Tuning an antibody Fv against a MerR-type helix-turn-helix domain

The starting design is an antibody Fv modelled against an HTH merR-type domain-containing protein from Aureispira, with its third light-chain loop lying along a target loop and the neighbouring helix. Residues are numbered sequentially along each chain.

Target, possibly one domain of the protein: MSTLHQLAIGLSVSEKTLHAWNKSFKLTPTLNVEGHLVYTPSEKDLLLQIHHLIKERGFTIAGAKKELKKGPLDEKKKETIQKWREIQQFLVQLKDSID

Starting design: VH: QVQLVQSGAEVKKPGSSVKVSCKASGGDSDIIGASWVRQAPGQGLEWMGGIDDEDDDINYAQKFQGRVTITADESSAYMELSSLRSEDTAVYYCATIDPDSDLFPFGYWGQGTLVTVSS VL: DIQMTQSPSTLSASVGDRVTITCRASQNIDDQLAWYQQKPGKAPNLLIYKASSLQTGVPSRFSGSGSGTEFTLTISSLQPDDLATYYCQQQYQGLTFGQGTKVEVK

Predicted complex (target, then binder):
Amino acid sequence: MSTLHQLAIGLSVSEKTLHAWNKSFKLTPTLNVEGHLVYTPSEKDLLLQIHHLIKERGFTIAGAKKELKKGPLDEKKKETIQKWREIQQFLVQLKDSID
Amino acid sequence: QVQLVQSGAEVKKPGSSVKVSCKASGGDSDIIGASWVRQAPGQGLEWMGGIDDEDDDINYAQKFQGRVTITADESSAYMELSSLRSEDTAVYYCATIDPDSDLFPFGYWGQGTLVTVSS
Amino acid sequence: DIQMTQSPSTLSASVGDRVTITCRASQNIDDQLAWYQQKPGKAPNLLIYKASSLQTGVPSRFSGSGSGTEFTLTISSLQPDDLATYYCQQQYQGLTFGQGTKVEVK
Repeated sequence: MSTLHQLAIGLSVSEKTLHAWNKSFKLTPTLNVEGHLVYTPSEKDLLLQIHHLIKERGFTIAGAKKELKKGPLDEKKKETIQKWREIQQFLVQLKDSID
Repeated sequence: QVQLVQSGAEVKKPGSSVKVSCKASGGDSDIIGASWVRQAPGQGLEWMGGIDDEDDDINYAQKFQGRVTITADESSAYMELSSLRSEDTAVYYCATIDPDSDLFPFGYWGQGTLVTVSS
Repeated sequence: DIQMTQSPSTLSASVGDRVTITCRASQNIDDQLAWYQQKPGKAPNLLIYKASSLQTGVPSRFSGSGSGTEFTLTISSLQPDDLATYYCQQQYQGLTFGQGTKVEVK
């Protein structure tokens, strides 16, 4: 489970962006006991795909929605998503070492 | 109802920079999702970049990456193009998305700003 | 980048003629295509969005069709006010315009 705040840092986007993507792509993160929005692993994977399509590939929100309906991404896109997962893990580890 | 009013024409020398402004007025006067499009004399339309109205993130066309900076405040958007060349002589338009619908891309356009780059 | 190719580049027609302008995308863009009209010295005006939806206030003689890679703007009976340059624009990935089609009086 990742918080909205952690994902914003890991993806280098604002929390406002993630709220907009929640609305546009119909994600429904839930509140944890501390009152923070958290995403499931599957929702996190979808956000990584959305970030790749919009910020790296230049898709519009409408284009990204249609692209996601086409099914699984090709191997190059999967490699990019894996690199983002690695970056996020690094940022989480860095945040934990500072705290 | 929304009107986009751009700053006036500019004459610039090669190597300098230009900053064009775009202000929303009438109706709901906030700038929403401002994009910049240019048109060289006798040529077609070319998208340069824009700010997403919901996340404040900026997207640039690859051709202009590194030379263009797009910013905004509450009611105005700005486009700055650096390292000007004669090929940058064009009319520069701002345009915005209808905030109530994903169905009206570039429904509102500014009047255009002529930027002339000459020695 | 998705390239948009319009044809013809210039079209001469008489008032009352049926005018057809085509736009081809270098890859599938589904229905994410808009058409604009631009008169000399003026900003473009939106005519058609999502390939076939008519913008409010646009005369019904304008229509759009197509999906995927092939799109058409049709003017059923050309009027003097329709003499302009027309542009298509894809809104799937980036925001690429076609090179334009200038419609002139024969």

In CDR-L3, VL residues 91 to 94 hydrogen-bond along target Arg57 to Thr60. On either side, VL Asp30 and Asp31 pair with target Lys66, while VH Asp57 pairs with target Lys55 and VH Asp55 bonds to target Thr17.

Every structure and effect described here is computed, and none is measured. Each step makes a swap in the incumbent, the best design so far.

Q: How does VL Gln93Ser stack up against the incumbent?

A: It falls behind in predicted binding. This CDR-L3 glutamine hydrogen-bonds to the backbone of target Arg57 and rests against Phe59. Serine may be too short to do either, and the variant cannot be placed reliably on the target.

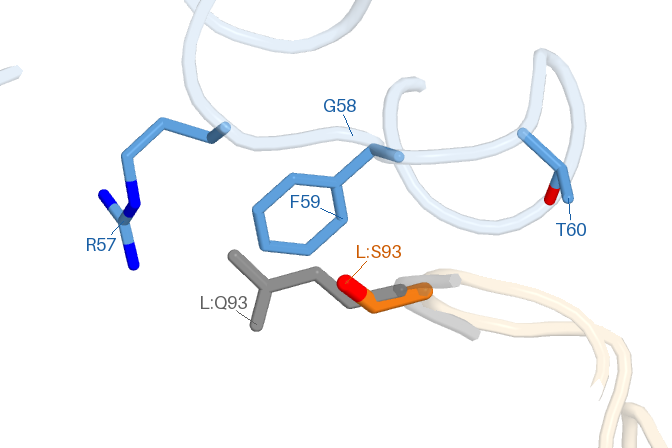
VL Gln93Ser beside target Arg57 to Thr60, with the old side chain gray, the new one orange and target residues blue. The close-ups each come from a single predicted structure, whose polar contacts are dashed; the discussion ignores those that don't recur across predictions.

Q: How does VH Ile31Leu alter the interaction?

A: The modelled interaction is essentially unaltered. Neither isomer keeps up contact with the target from this spot in CDR-H1.

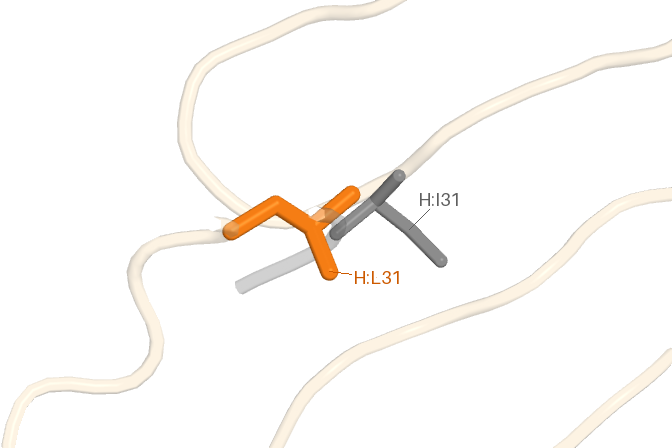
VH Ile31Leu, with no target residue near enough to draw.

Q: Does VL Gly94Val compromise binding?

A: No, it is predicted to match the incumbent. The CDR-L3 backbone still bonds to the backbone of target Gly58, and valine's side chain adds no contact.

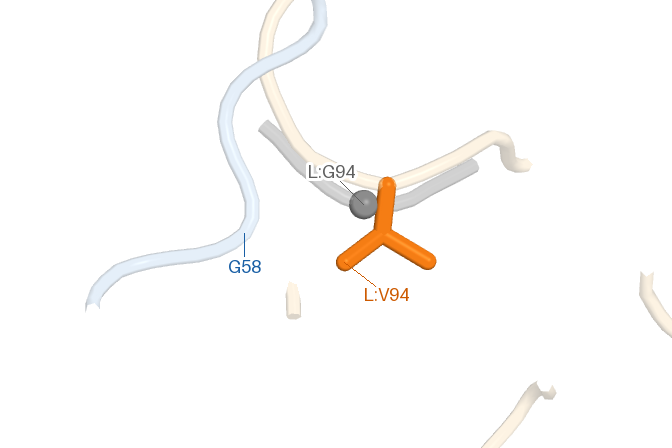
VL Gly94Val beside target Gly58.

Q: Where does VH Asn59Gln stand against the incumbent?

A: Roughly level in predicted binding. In CDR-H2, asparagine only grazes target Ile54 and Lys55. The longer glutamine hydrogen-bonds to the Ile54 backbone, but a new bond need not bring a net gain.

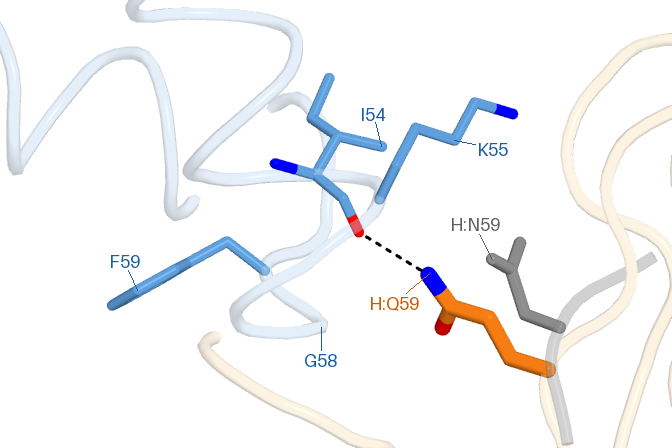
VH Asn59Gln near target Ile54, Lys55, Gly58 and Phe59.

Q: What does VL Gly94Leu do to the interaction?

A: It enhances the predicted interaction, and this design becomes the incumbent. Leucine keeps the backbone bond to target Gly58 and also lies against that residue, which valine does not. The extra reach probably helps, even though VL Asp31 loses its salt bridge to target Lys66.

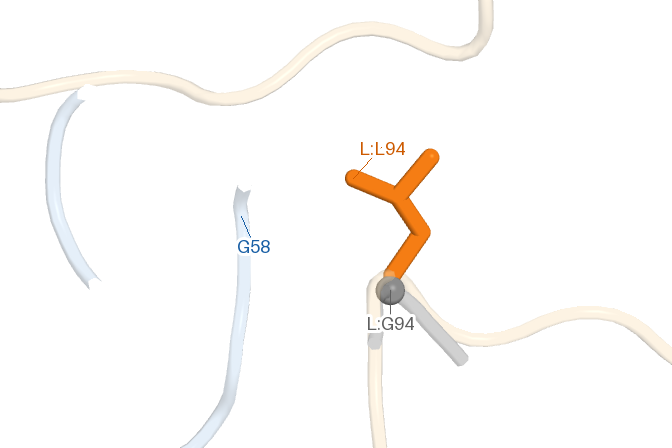
VL Gly94Leu beside target Gly58.

Q: Does VH Leu103Asp weaken binding?

A: No, computed binding is about the same. Neither leucine nor aspartate has a lasting hold on the target from this CDR-H3 position, so the added charge finds no partner there.

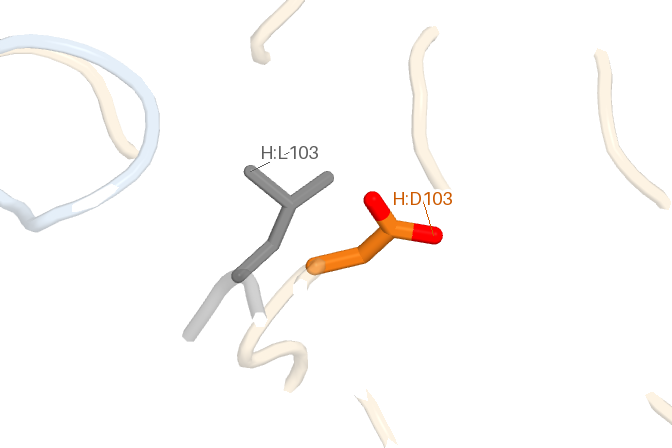
VH Leu103Asp, with the old binder laid onto the new pose and no target residue in drawing range.

Q: How does VH Phe104Glu compare with the incumbent?

A: It is predicted to be about level. Both side chains lean on target Thr60 from CDR-H3, so the ring seems dispensable. Elsewhere, VH Asp56 gains a bond to the backbone of target Ser14, while VH Asp55 loses a salt bridge to target Lys55.

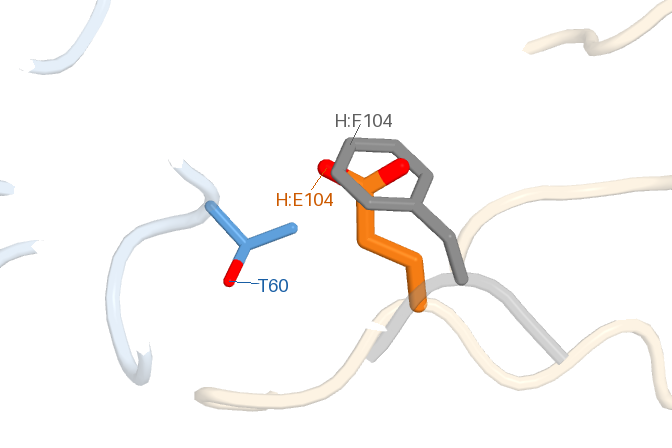
VH Phe104Glu beside target Thr60.

Q: How does VL Gln93Phe change the interaction?

A: The predicted interaction is greatly diminished, and no dependable pose emerges. A ring might seem a good partner for target Phe59, but phenylalanine cannot supply glutamine's hydrogen bond to the target Arg57 backbone.

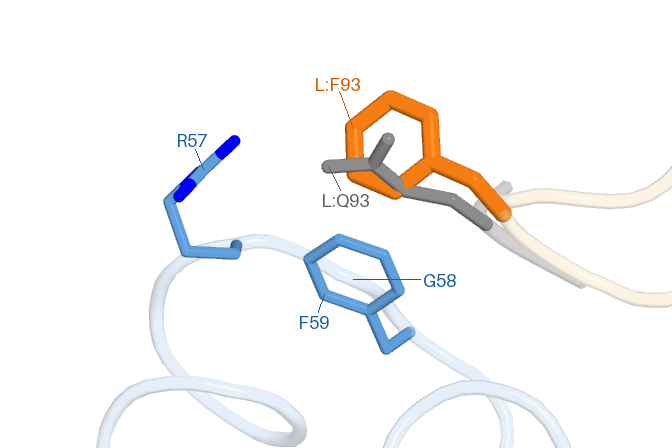
VL Gln93Phe near target Arg57, Gly58 and Phe59.

Q: Does VL Tyr92Gln compromise binding?

A: Yes, severely, by prediction. This CDR-L3 tyrosine lies across target Phe59, Gly63, Lys66 and Glu67, hydrogen-bonds to Glu67, and ties its backbone to Thr60. With glutamine the pose becomes uncertain, plausibly because a slim amide cannot replace the ring's broad surface.

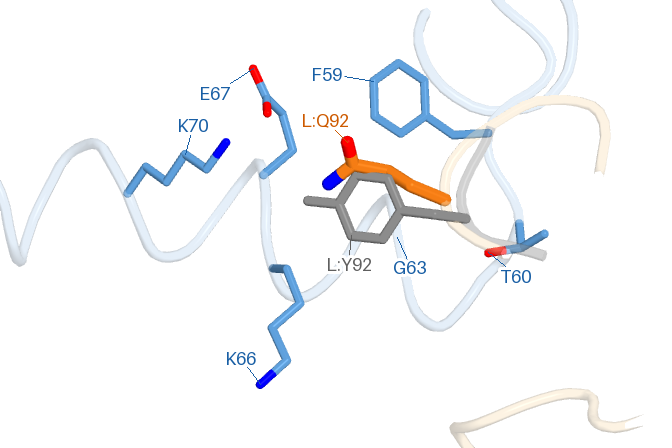
VL Tyr92Gln among target Phe59, Thr60, Gly63, Lys66, Glu67 and Lys70.

Q: How does VL Gln93Thr stack up against the incumbent?

A: Far behind in predicted binding, again without a trustworthy pose. Threonine is polar but short, like serine, while phenylalanine is large but nonpolar. Reaching the target Arg57 backbone while touching Phe59 seems to take both length and a polar tip.

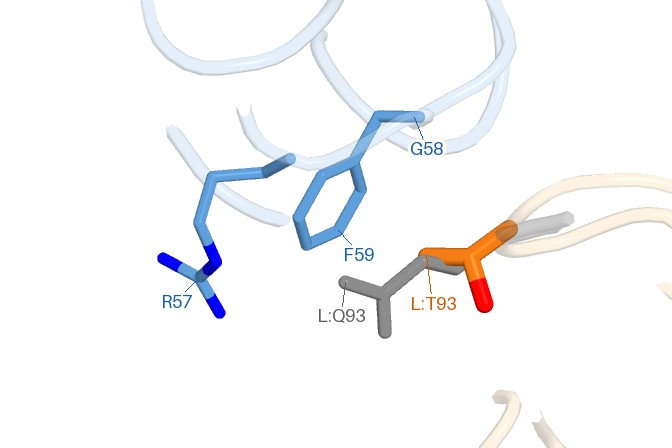
VL Gln93Thr near target Arg57, Gly58 and Phe59.

Q: How does VL Gln32Leu alter the interaction?

A: The modelled interaction is greatly enhanced, and the swap joins VL Leu94 in the incumbent. Both residues sit against target Ala62 from CDR-L1, but leucine probably suits its methyl group better than a polar amide does. Meanwhile, VH Asn59 gains a bond to the target Ile54 backbone and VH Asp57 loses its salt bridge to target Lys55. The contacts alone do not explain the size of the gain.

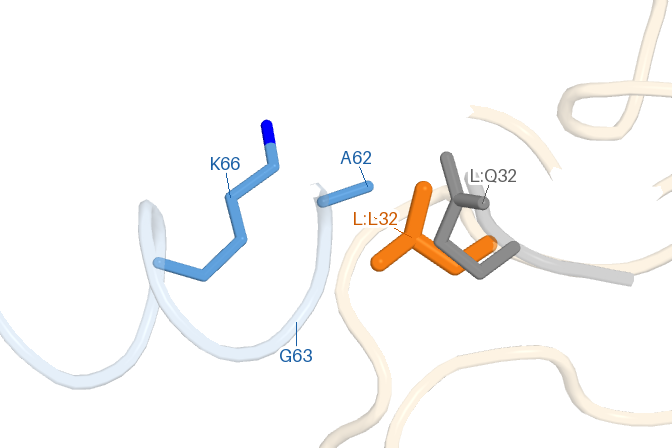
VL Gln32Leu near target Ala62, Gly63 and Lys66.

Q: Does VL Leu94Phe cost any binding?

A: No, it is expected to match the incumbent. Phenylalanine keeps leucine's contacts with target Gly58 and also touches Arg57. Target Lys55 trades VH Asp52 for VH Asp57 as a partner, and VH Asn59 loses its bond to target Ile54. Bulk beyond leucine appears to add little.

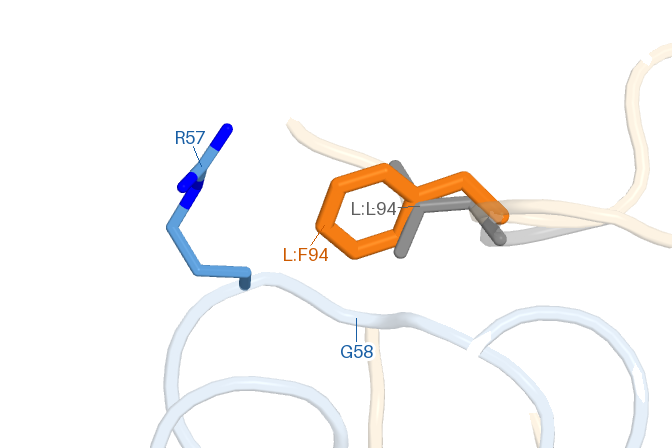
VL Leu94Phe beside target Arg57 and Gly58.

Q: How does VL Asp30Asn fare against the incumbent?

A: It is behind in predicted binding. Asparagine still rests against target Lys66 from CDR-L1, but the salt bridge is gone. Since the two side chains are nearly the same shape, the charge is probably what matters.

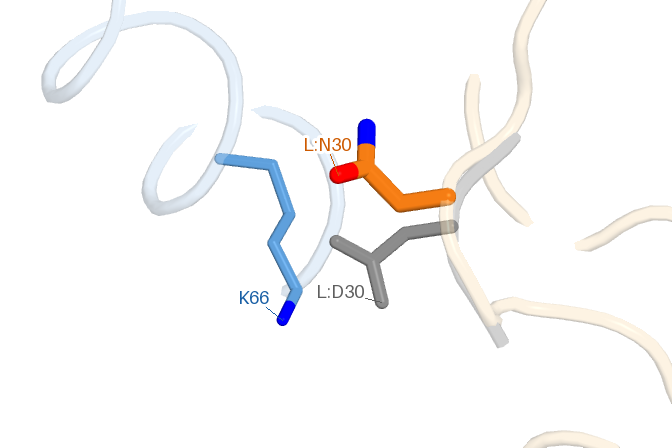
VL Asp30Asn beside target Lys66.

Q: What does VL Leu95Glu do to the interaction?

A: It sharply diminishes the predicted interaction. Either residue merely brushes target Thr60, so direct contact does not explain this. VH Asp52 loses its salt bridge to target Lys55 and VH Asn59 its bond to target Ile54, but both also go with VL Leu94Phe at no evident cost. Perhaps a charge here unsettles CDR-L3 or its fit against VH.

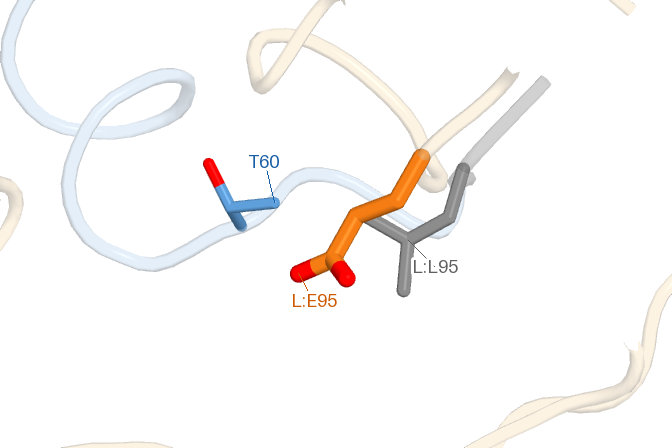
VL Leu95Glu near target Thr60.

Q: Does VL Gln91Tyr compromise binding?

A: No, it is a predicted improvement and enters the incumbent. Tyrosine keeps this CDR-L3 position's backbone bond to target Thr60 and adds contact with Ala62, which VL Leu32 also touches. Covering that alanine more fully may be the reason, though VH Asp55 also gains a bond to target Ser14.

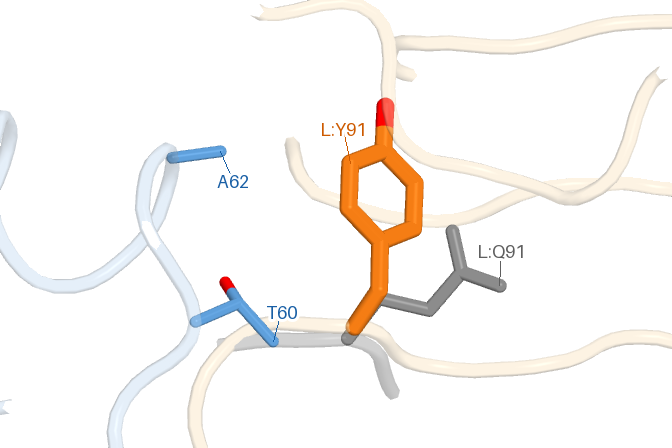
VL Gln91Tyr beside target Thr60 and Ala62.

Q: How does VH Asp55Gln stack up against the incumbent?

A: Roughly level in computed binding. From CDR-H2, the aspartate touches target Val13, hydrogen-bonds to Ser14 and Thr17, and pairs with Lys55. Glutamine holds none of these, but neighbouring VH Asp56 takes up bonds to target Ser14 and Thr17, which may compensate.

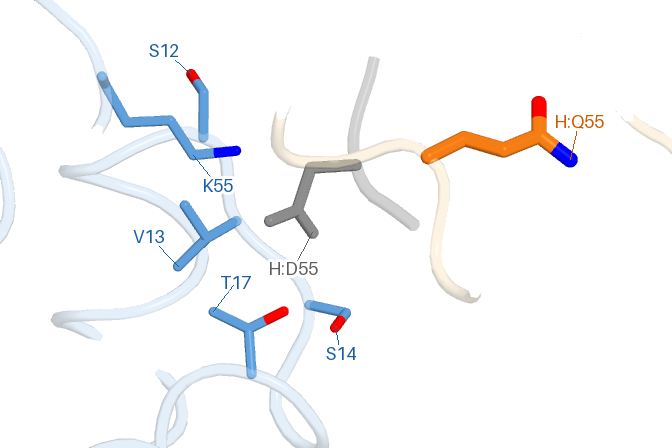
VH Asp55Gln near target Ser12, Val13, Ser14, Thr17 and Lys55.

The best design overall carries VL Gln32Leu, Gln91Tyr and Gly94Leu. It is predicted to bind far better than the start, with a confidently modelled interface.

Final design: VH: QVQLVQSGAEVKKPGSSVKVSCKASGGDSDIIGASWVRQAPGQGLEWMGGIDDEDDDINYAQKFQGRVTITADESSAYMELSSLRSEDTAVYYCATIDPDSDLFPFGYWGQGTLVTVSS VL: DIQMTQSPSTLSASVGDRVTITCRASQNIDDLLAWYQQKPGKAPNLLIYKASSLQTGVPSRFSGSGSGTEFTLTISSLQPDDLATYYCQQYYQLLTFGQGTKVEVK

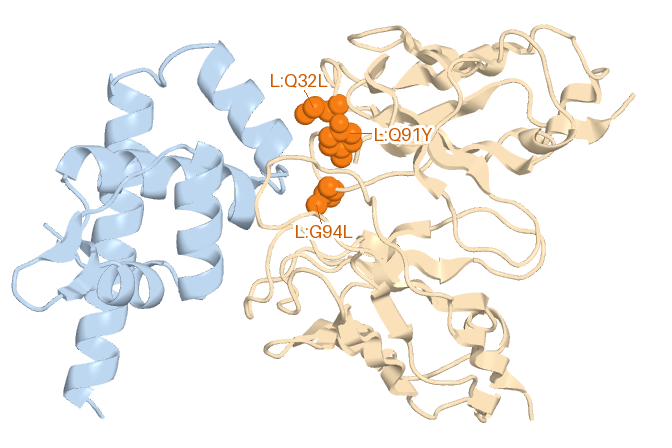
The whole final complex, with the target pale blue, the binder pale orange and side chains that differ from the start as orange spheres.

The predictions favor a binder whose CDR-L3 backbone bonds to target Gly58 and Thr60. They call for tyrosine's broad ring at VL 92, over target Phe59 and the adjoining helix, and glutamine's long polar side chain at VL 93, reaching the target Arg57 backbone. They reward covering small target residues with sizeable, largely nonpolar side chains: VL Leu32 and Tyr91 on Ala62, and leucine or phenylalanine at VL 94 on Gly58. They also favor a negative charge at VL 30, facing target Lys66.

The acidic CDR-H2 loop meets target Ser14, Thr17 and Lys55, but its partners appear interchangeable, and the VH swaps tried change little. What the predictions warn against is replacing VL Tyr92 with glutamine, putting a short or aromatic residue at VL 93, neutralizing VL Asp30, or placing an acid at VL 95, even though that position hardly meets the target.